Scientist: The target is the ATP-dependent protease ATP-binding subunit ClpL from Lactobacillaceae, possibly one domain of it: MEFSHLTKQDLSQIVDLLLADVQKTLAKKSIKLEVTKAAKDWLMEQGYDEAMGARPLRRVIEQQIRDKVTDFYLDHLDVKNLKADLVDGEIVISAA

The starting nanobody, numbered sequentially, is: EVQLVESGGGLVQAGGSLRLSCVASGIGAQLLEVAWYRQPPGNERDWVATIAVVSIHYADSVKGRFTVSRDNAKNTLYLQMNSLEPEDTATYYCWDELDDIWGQGTLVTVSS

Structure prediction before any mutation:
């Protein structure tokens, strides 16, 4: 196997670091993004595959966080405090 | 685009030491989960060590002799190889798992 032994704690820290990058980019636009624990746990689950390891994680975060925040922001230009939460099995962006 | 470049390979006598470097460059480059692999002449690529955010793992064949470390400020991964044996002769590659990017490799030759 070419894959190393990624622990759950490693995955959690990787998710935190990748989300921090998104939050930094948004902060340049004066946008604050909260990601709830439920949303983070879901991202960890969707972003890990036994065959691929954590390689899907960047795409999952891009699709479920970055893209959804962009869509929300374009529809709600005056809202600067956002929340990503898990609602009925989906990541939903709302005003915090 | 992220690129990885290994360096530090060369010829060394058995029992000697060598330190390899893997430098990541490009916009957004991060070394969050990175591994060293090696390919002995005429053989398949073998796992050597992995460094992630929290954990570090080594193949049994290198435990106690090799140490992996990372300097995040320089986006550089290091492999310190001590007590080298001829069986360690190989081209050494670094691999960024999250981006699925390999370096070009650096050749290590251990002579008796």
């Amino acid at each position: 196997m070419e894959f190393s032994h990624l622990t759950k704690q490693d995955l959690s820290q990787i998710v935190d670091l990748l989300l921090a990058d998104v939050q930094k980019t948004l902060a340049k636009k004066s946008i604050k993004l909260e990601v709830t624990k439920a949303a983070k746990d879901w991202l960890m689950e969707q972003g890990y595959d036994e065959a691929m390891g954590a390689r899907p994680l960047r795409r999952v975060i891009e699709q479920q966080i970055r893209d959804k925040v962009t869509d929300f922001y374009l529809d709600h230009l005056d809202v600067k405090n956002l929340k990503a939460d898990l609602v009925d099995g989906e990541i939903v962006i709302s005003a915090a | 685009e992220v690129q990885l470049v290994e360096s530090g390979g060369g010829l060394v006598q058995a029992g000697g030491s060598l330190r390899l470097s893997c430098v990541a460059s490009g916009i957004g480059a991060q070394l969050l989960e990175v591994a060293w692999y090696r390919q002995p002449p005429g053989n398949e690529r073998d796992w050597v060590a992995t460094i992630a955010v929290v954990s570090i793992h080594y193949a049994d064949s290198v435990k106690g002799r090799f140490t992996v470390s990372r300097d995040n400020a320089k986006n550089t991964l290091y492999l310190q190889m001590n007590s080298l044996e001829p069986e360690d002769t190989a081209t050494y590659y670094c691999w960024d798992e999250l981006d699925d990017i390999w370096g070009q490799g650096t050749l290590v030759t251990v002579s008796s």

Colleague: Every structure and binding outcome here is predicted, not measured.

Scientist: Binder T50 makes no steady contact, while W95 rests against target E2 and R55. After T50P/W95N, how well does it bind?

Colleague: Less well, by the prediction. No reliable pose emerges. Losing the large ring or straining the backbone with proline could be responsible.

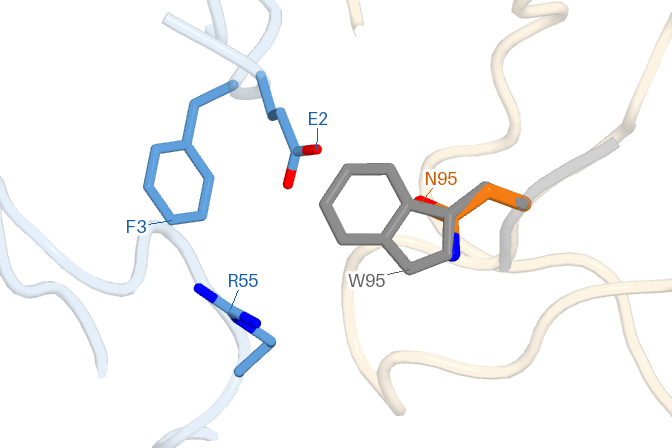
W95N on the earlier pose near target E2, F3 and R55, with the old side chain gray, the new orange and target residues blue. Dashes in these pictures mark polar contacts in a single prediction; only those that persist from model to model count as bonds in the text.

Scientist: Binder V53 touches target Q13, and binder L98 touches target A54. True or false: V53Y/L98Y weakens binding.

Colleague: True, in the prediction. The placement becomes uncertain, perhaps because one or both rings are too bulky.

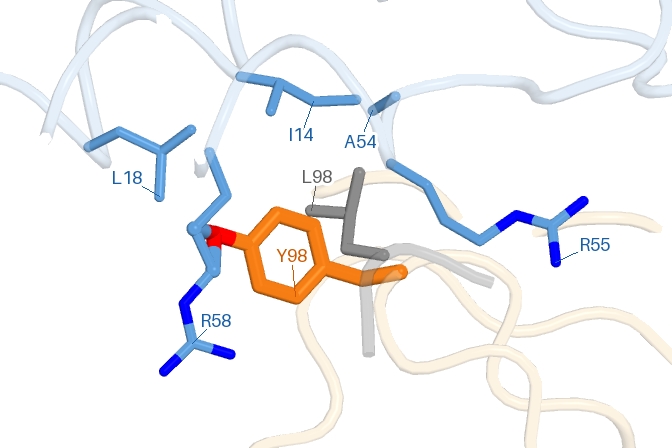
L98Y near target I14, L18, A54, R55 and R58.

Scientist: Binder S55 hydrogen-bonds to target D10 through backbone and side chain. Can I order S55T without losing binding?

Colleague: Yes, predicted binding holds steady. Threonine keeps the hydroxyl and both bonds, adding some packing on D10. We stay with the starting design.

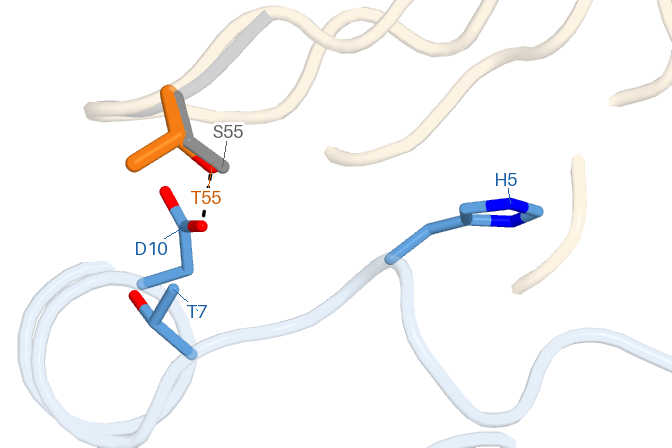
S55T near target H5, T7 and D10.

Scientist: How does S55P/L98V fare, changing that serine and the leucine against target A54?

Colleague: It is predicted to bind less well, and has no dependable pose. Proline cannot donate hydrogen bonds and valine has less reach, so either might hurt.

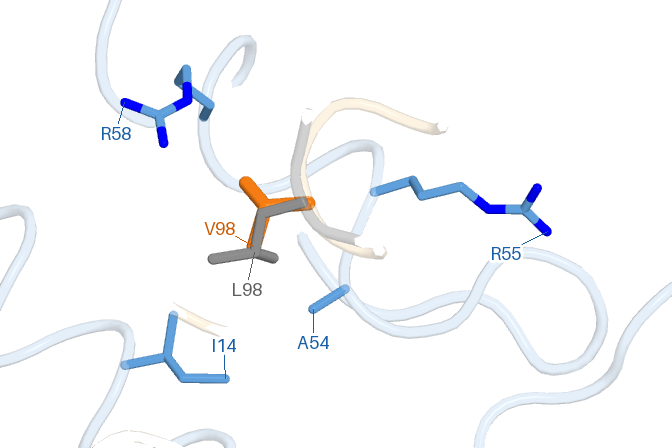
L98V near target I14, A54, R55 and R58.

Scientist: Binder E33 hydrogen-bonds to target S4 and touches L6. Binder V54 contacts target Q9, D10 and Q13. Does E33L/V54L weaken binding?

Colleague: No, predicted binding is far stronger, making this the best design so far. L33 meets target L6 and I14, while L54 keeps a backbone bond to target D10. Binder L32 also reaches target L17, and binder L98 reaches target L57. Removing a charge beside a hydrophobic patch plausibly helps, though neither mutation is tested alone.

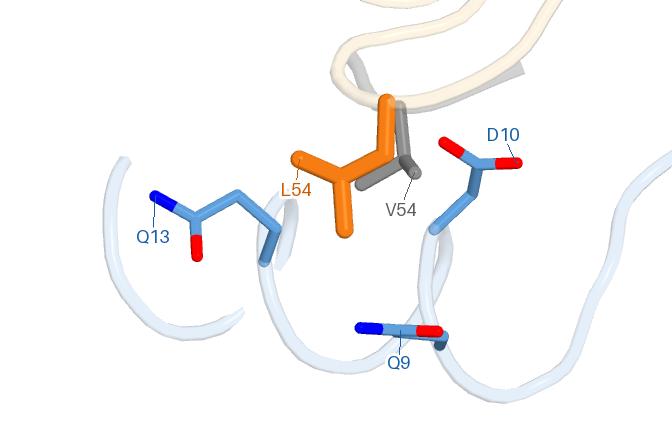
V54L near target Q9, D10 and Q13.

Scientist: Binder L32 now lies against target I14, L17 and L18. Is L32V safe to order?

Colleague: Yes, binding is expected to stay about level, so we keep leucine. Valine retains only I14, but binder V53 also reaches that residue, perhaps compensating.

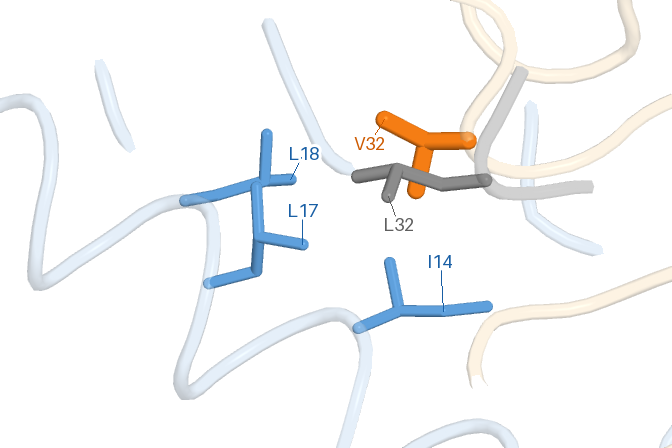
L32V near target I14, L17 and L18.

Scientist: Binder L54 touches target Q9 and Q13, and both it and binder S55 bond to target D10. How well does L54T/S55K bind?

Colleague: About as well, as modelled, and it isn't kept. T54 only grazes target Q13, and K55 hydrogen-bonds to target Q9. Binder H57 picks up a bond to target D10, which may offset those lost.

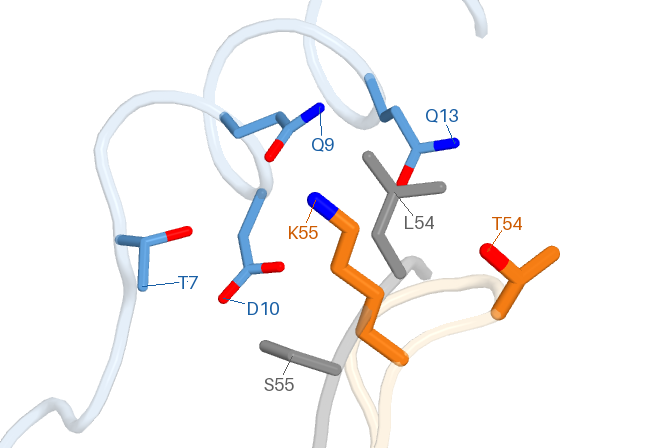
L54T/S55K near target T7, Q9, D10 and Q13.

Scientist: Binder S55 bonds to target D10, and binder D99 forms a salt bridge with target R58. True or false: S55T/D99F weakens binding.

Colleague: False, predicted binding improves, and this becomes the best design so far. T55 keeps the bonds, and F99 lies against R58. Aromatic rings can pair well with arginine, and S55T alone was neutral earlier, so F99 is the likelier contributor.

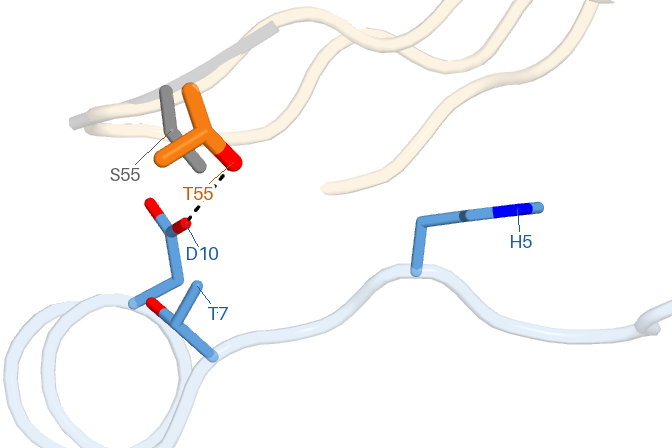
S55T near target H5, T7 and D10.

Scientist: Binder L98 nestles among target I14, A54, L57 and R58. Can I order L98Y on its own?

Colleague: No, binding is expected to drop sharply. Tyrosine trades I14 and A54 for target L18, and binder L32 and L33 each lose a hydrophobic contact. The ring seems to disrupt a patch that leucine fits.

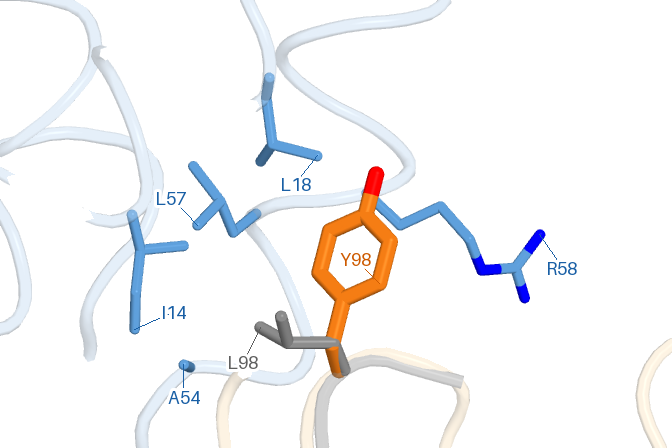
L98Y near target I14, L18, A54, L57 and R58.

Scientist: What about L32Y, replacing the leucine against target I14, L17 and L18?

Colleague: Predicted binding hardly moves, so leucine stays. Tyrosine gives up I14, keeps the other two and hydrogen-bonds to target D21. This position appears to tolerate different sizes.

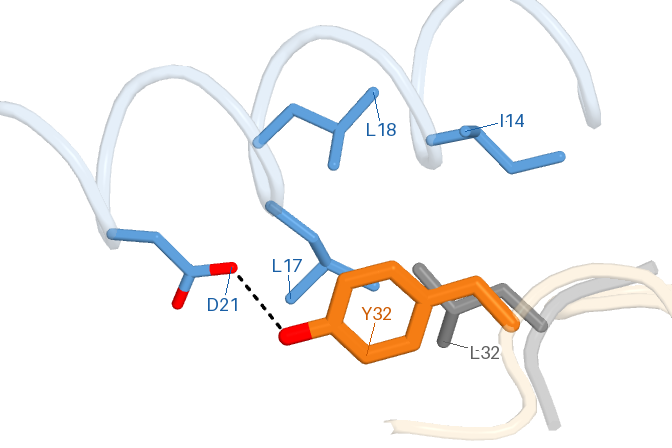
L32Y near target I14, L17, L18 and D21.

Scientist: Binder A52 touches target D10, and binder H57 touches target H5. True or false: A52M/H57Y weakens binding.

Colleague: True, according to the model. M52 spreads across target H5, L6 and D10, and Y57 bonds to the backbone of H5. But binder T55 loses part of its hold on D10, so the added bulk may displace neighbors.

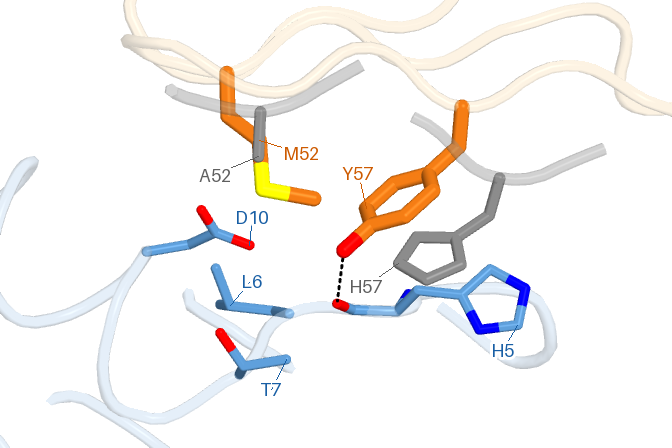
A52M/H57Y near target H5, L6, T7 and D10.

Scientist: Binder T55 hydrogen-bonds to target D10, and binder W95 leans on target R55. Can I safely order T55L/W95F?

Colleague: No, expect much weaker binding. L55 touches target Q9 and D10 without hydrogen bonds, and F95 merely brushes target F3 and R55. Since an earlier mutant tolerated losing those bonds, I suspect the smaller ring, without being able to isolate it.

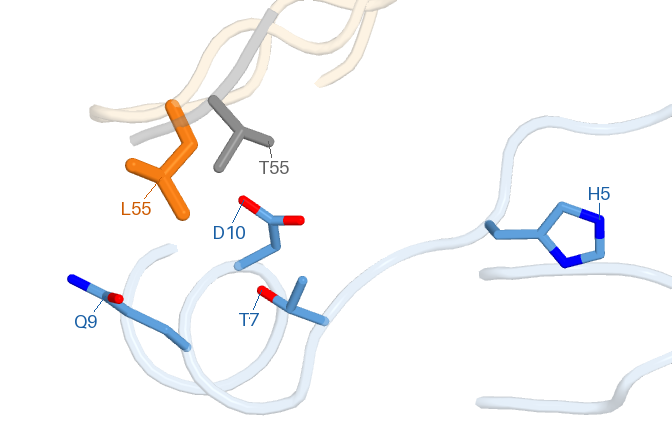
T55L near target H5, T7, Q9 and D10.

Scientist: Binder L54 contacts target Q9, D10 and Q13, with a backbone bond to D10. How well does L54P bind?

Colleague: Better, by the prediction, and it becomes the best design so far. Proline touches only Q13, binder H57 gains a bond to D10, and binder L32 and L33 leave target I14. The contacts don't readily explain the gain, though proline may stiffen CDR2 in a useful shape.

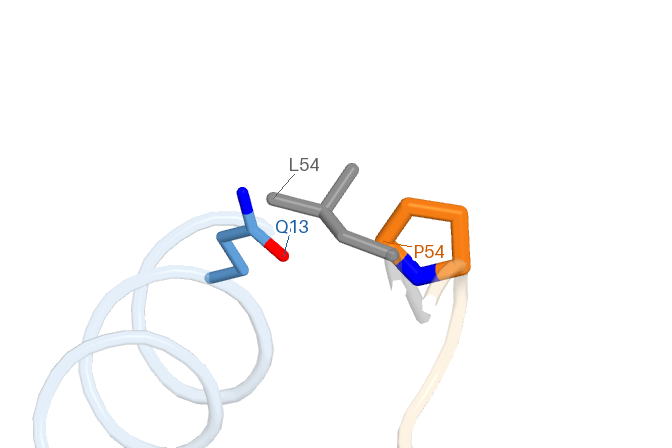
L54P near target Q13, with the earlier binder laid onto the new pose.

Scientist: Binder H57 now packs against and bonds to target D10, while binder F99 rests on target R58. True or false: H57N/F99D weakens binding.

Colleague: True, as modelled. N57 keeps the bond but loses the packing, and D99 restores the salt bridge. That charge pair apparently cannot make up for losing both rings.

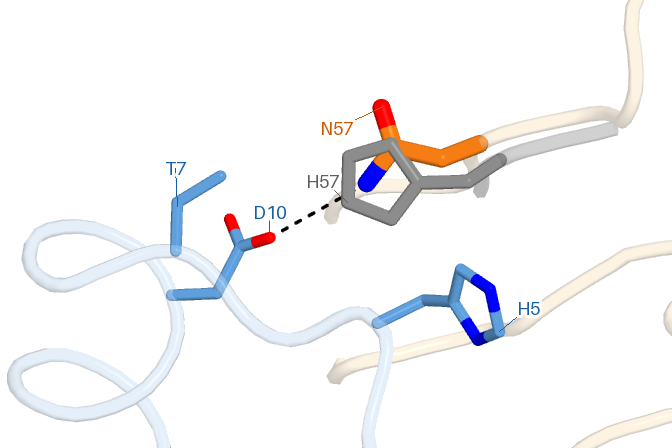
H57N near target H5, T7 and D10.

Scientist: Binder T55 now only skims target D10 and Q13, beside the H57 bond to D10. Can I order T55N/H57W without worry?

Colleague: No, predicted binding falls steeply. N55 bonds to D10, but W57 moves to target L6. Binder Q30, Y37 and W47 lose contacts too, suggesting a wider shift.

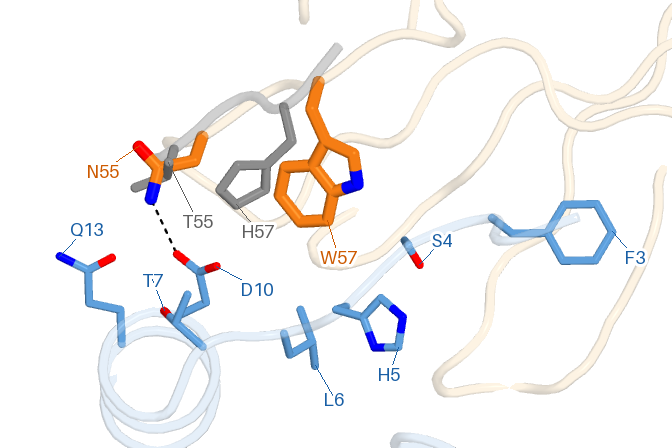
T55N/H57W near target F3, S4, H5, L6, T7, D10 and Q13.

Scientist: Binder A52 touches target D10, and binder D100 forms a salt bridge with target R55. How does A52P/D100E fare?

Colleague: It is predicted to bind far less well. P52 adds target L6 and I14, and E100 bridges to target R55 and R59. Yet binder Q30, Y37 and W95 lose contacts, so either mutation may unsettle the overall fit.

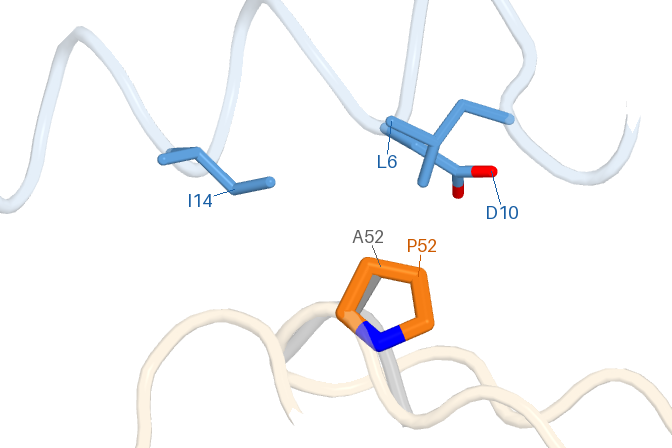
A52P near target L6, D10 and I14.

Scientist: Binder E97 hydrogen-bonds to target S4 and the backbone of target A54. True or false: E97F weakens binding.

Colleague: True, and the predicted loss is large. Phenylalanine touches target L6 but makes neither bond, and binder Y37 and W95 leave target E2. The glutamate probably anchors CDR3 between two parts of the target.

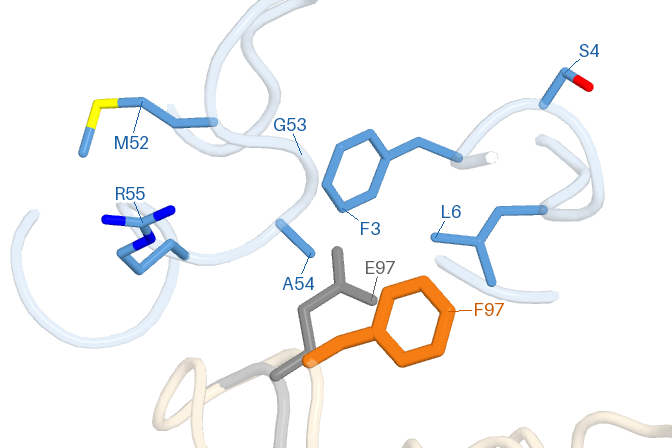
E97F near target F3, S4, L6, M52, G53, A54 and R55.

Scientist: Can I order H57W alone, replacing the histidine bonded to target D10?

Colleague: No, computed binding drops. Tryptophan makes only glancing contact with target H5, L6 and D10, and binder Y37 loses target E2 and F3. Histidine's compact, polar ring seems a better fit.

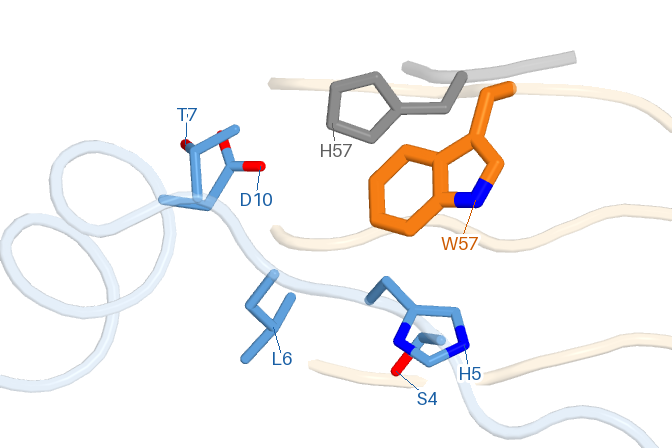
H57W near target S4, H5, L6, T7 and D10.

Scientist: Which design comes out best overall?

Colleague: The one carrying E33L/V54P/S55T/D99F relative to the start, with a confidently modelled interface and far stronger predicted binding: EVQLVESGGGLVQAGGSLRLSCVASGIGAQLLLVAWYRQPPGNERDWVATIAVPTIHYADSVKGRFTVSRDNAKNTLYLQMNSLEPEDTATYYCWDELFDIWGQGTLVTVSS

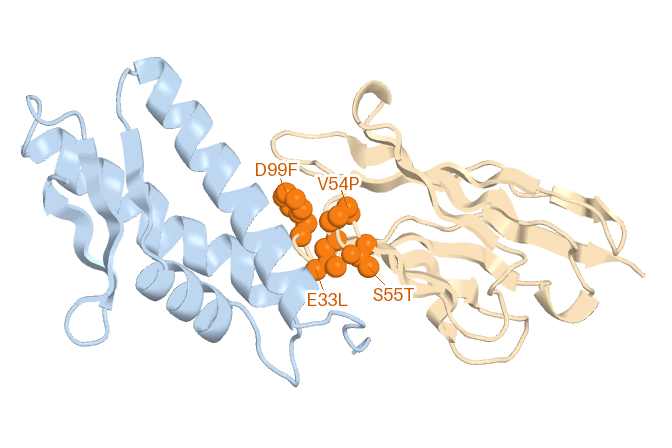
The final complex, with the target pale blue, the binder pale orange and side chains that differ from the start as orange spheres.

Scientist: What does this target want from a binder?

Colleague: The predictions favor hydrophobic cover for target L6, I14, L17, L18 and L57, supplied by binder positions 32, 33 and 98. Position 32 accepts several sizes, whereas 98 favors leucine. Around that patch they favor binder E97 bonding to target S4 and A54, binder H57 meeting target D10, and binder P54 beside target Q13. The target's R55 pairs with binder W95 and D100, and its R58 with binder F99, although those preferences come from paired mutations.

Avoid tyrosine at binder position 98, phenylalanine at 97 and tryptophan at 57. Be cautious about enlarging 52 or shrinking 95. Extra local contacts often accompany weaker predicted binding when contacts elsewhere are lost.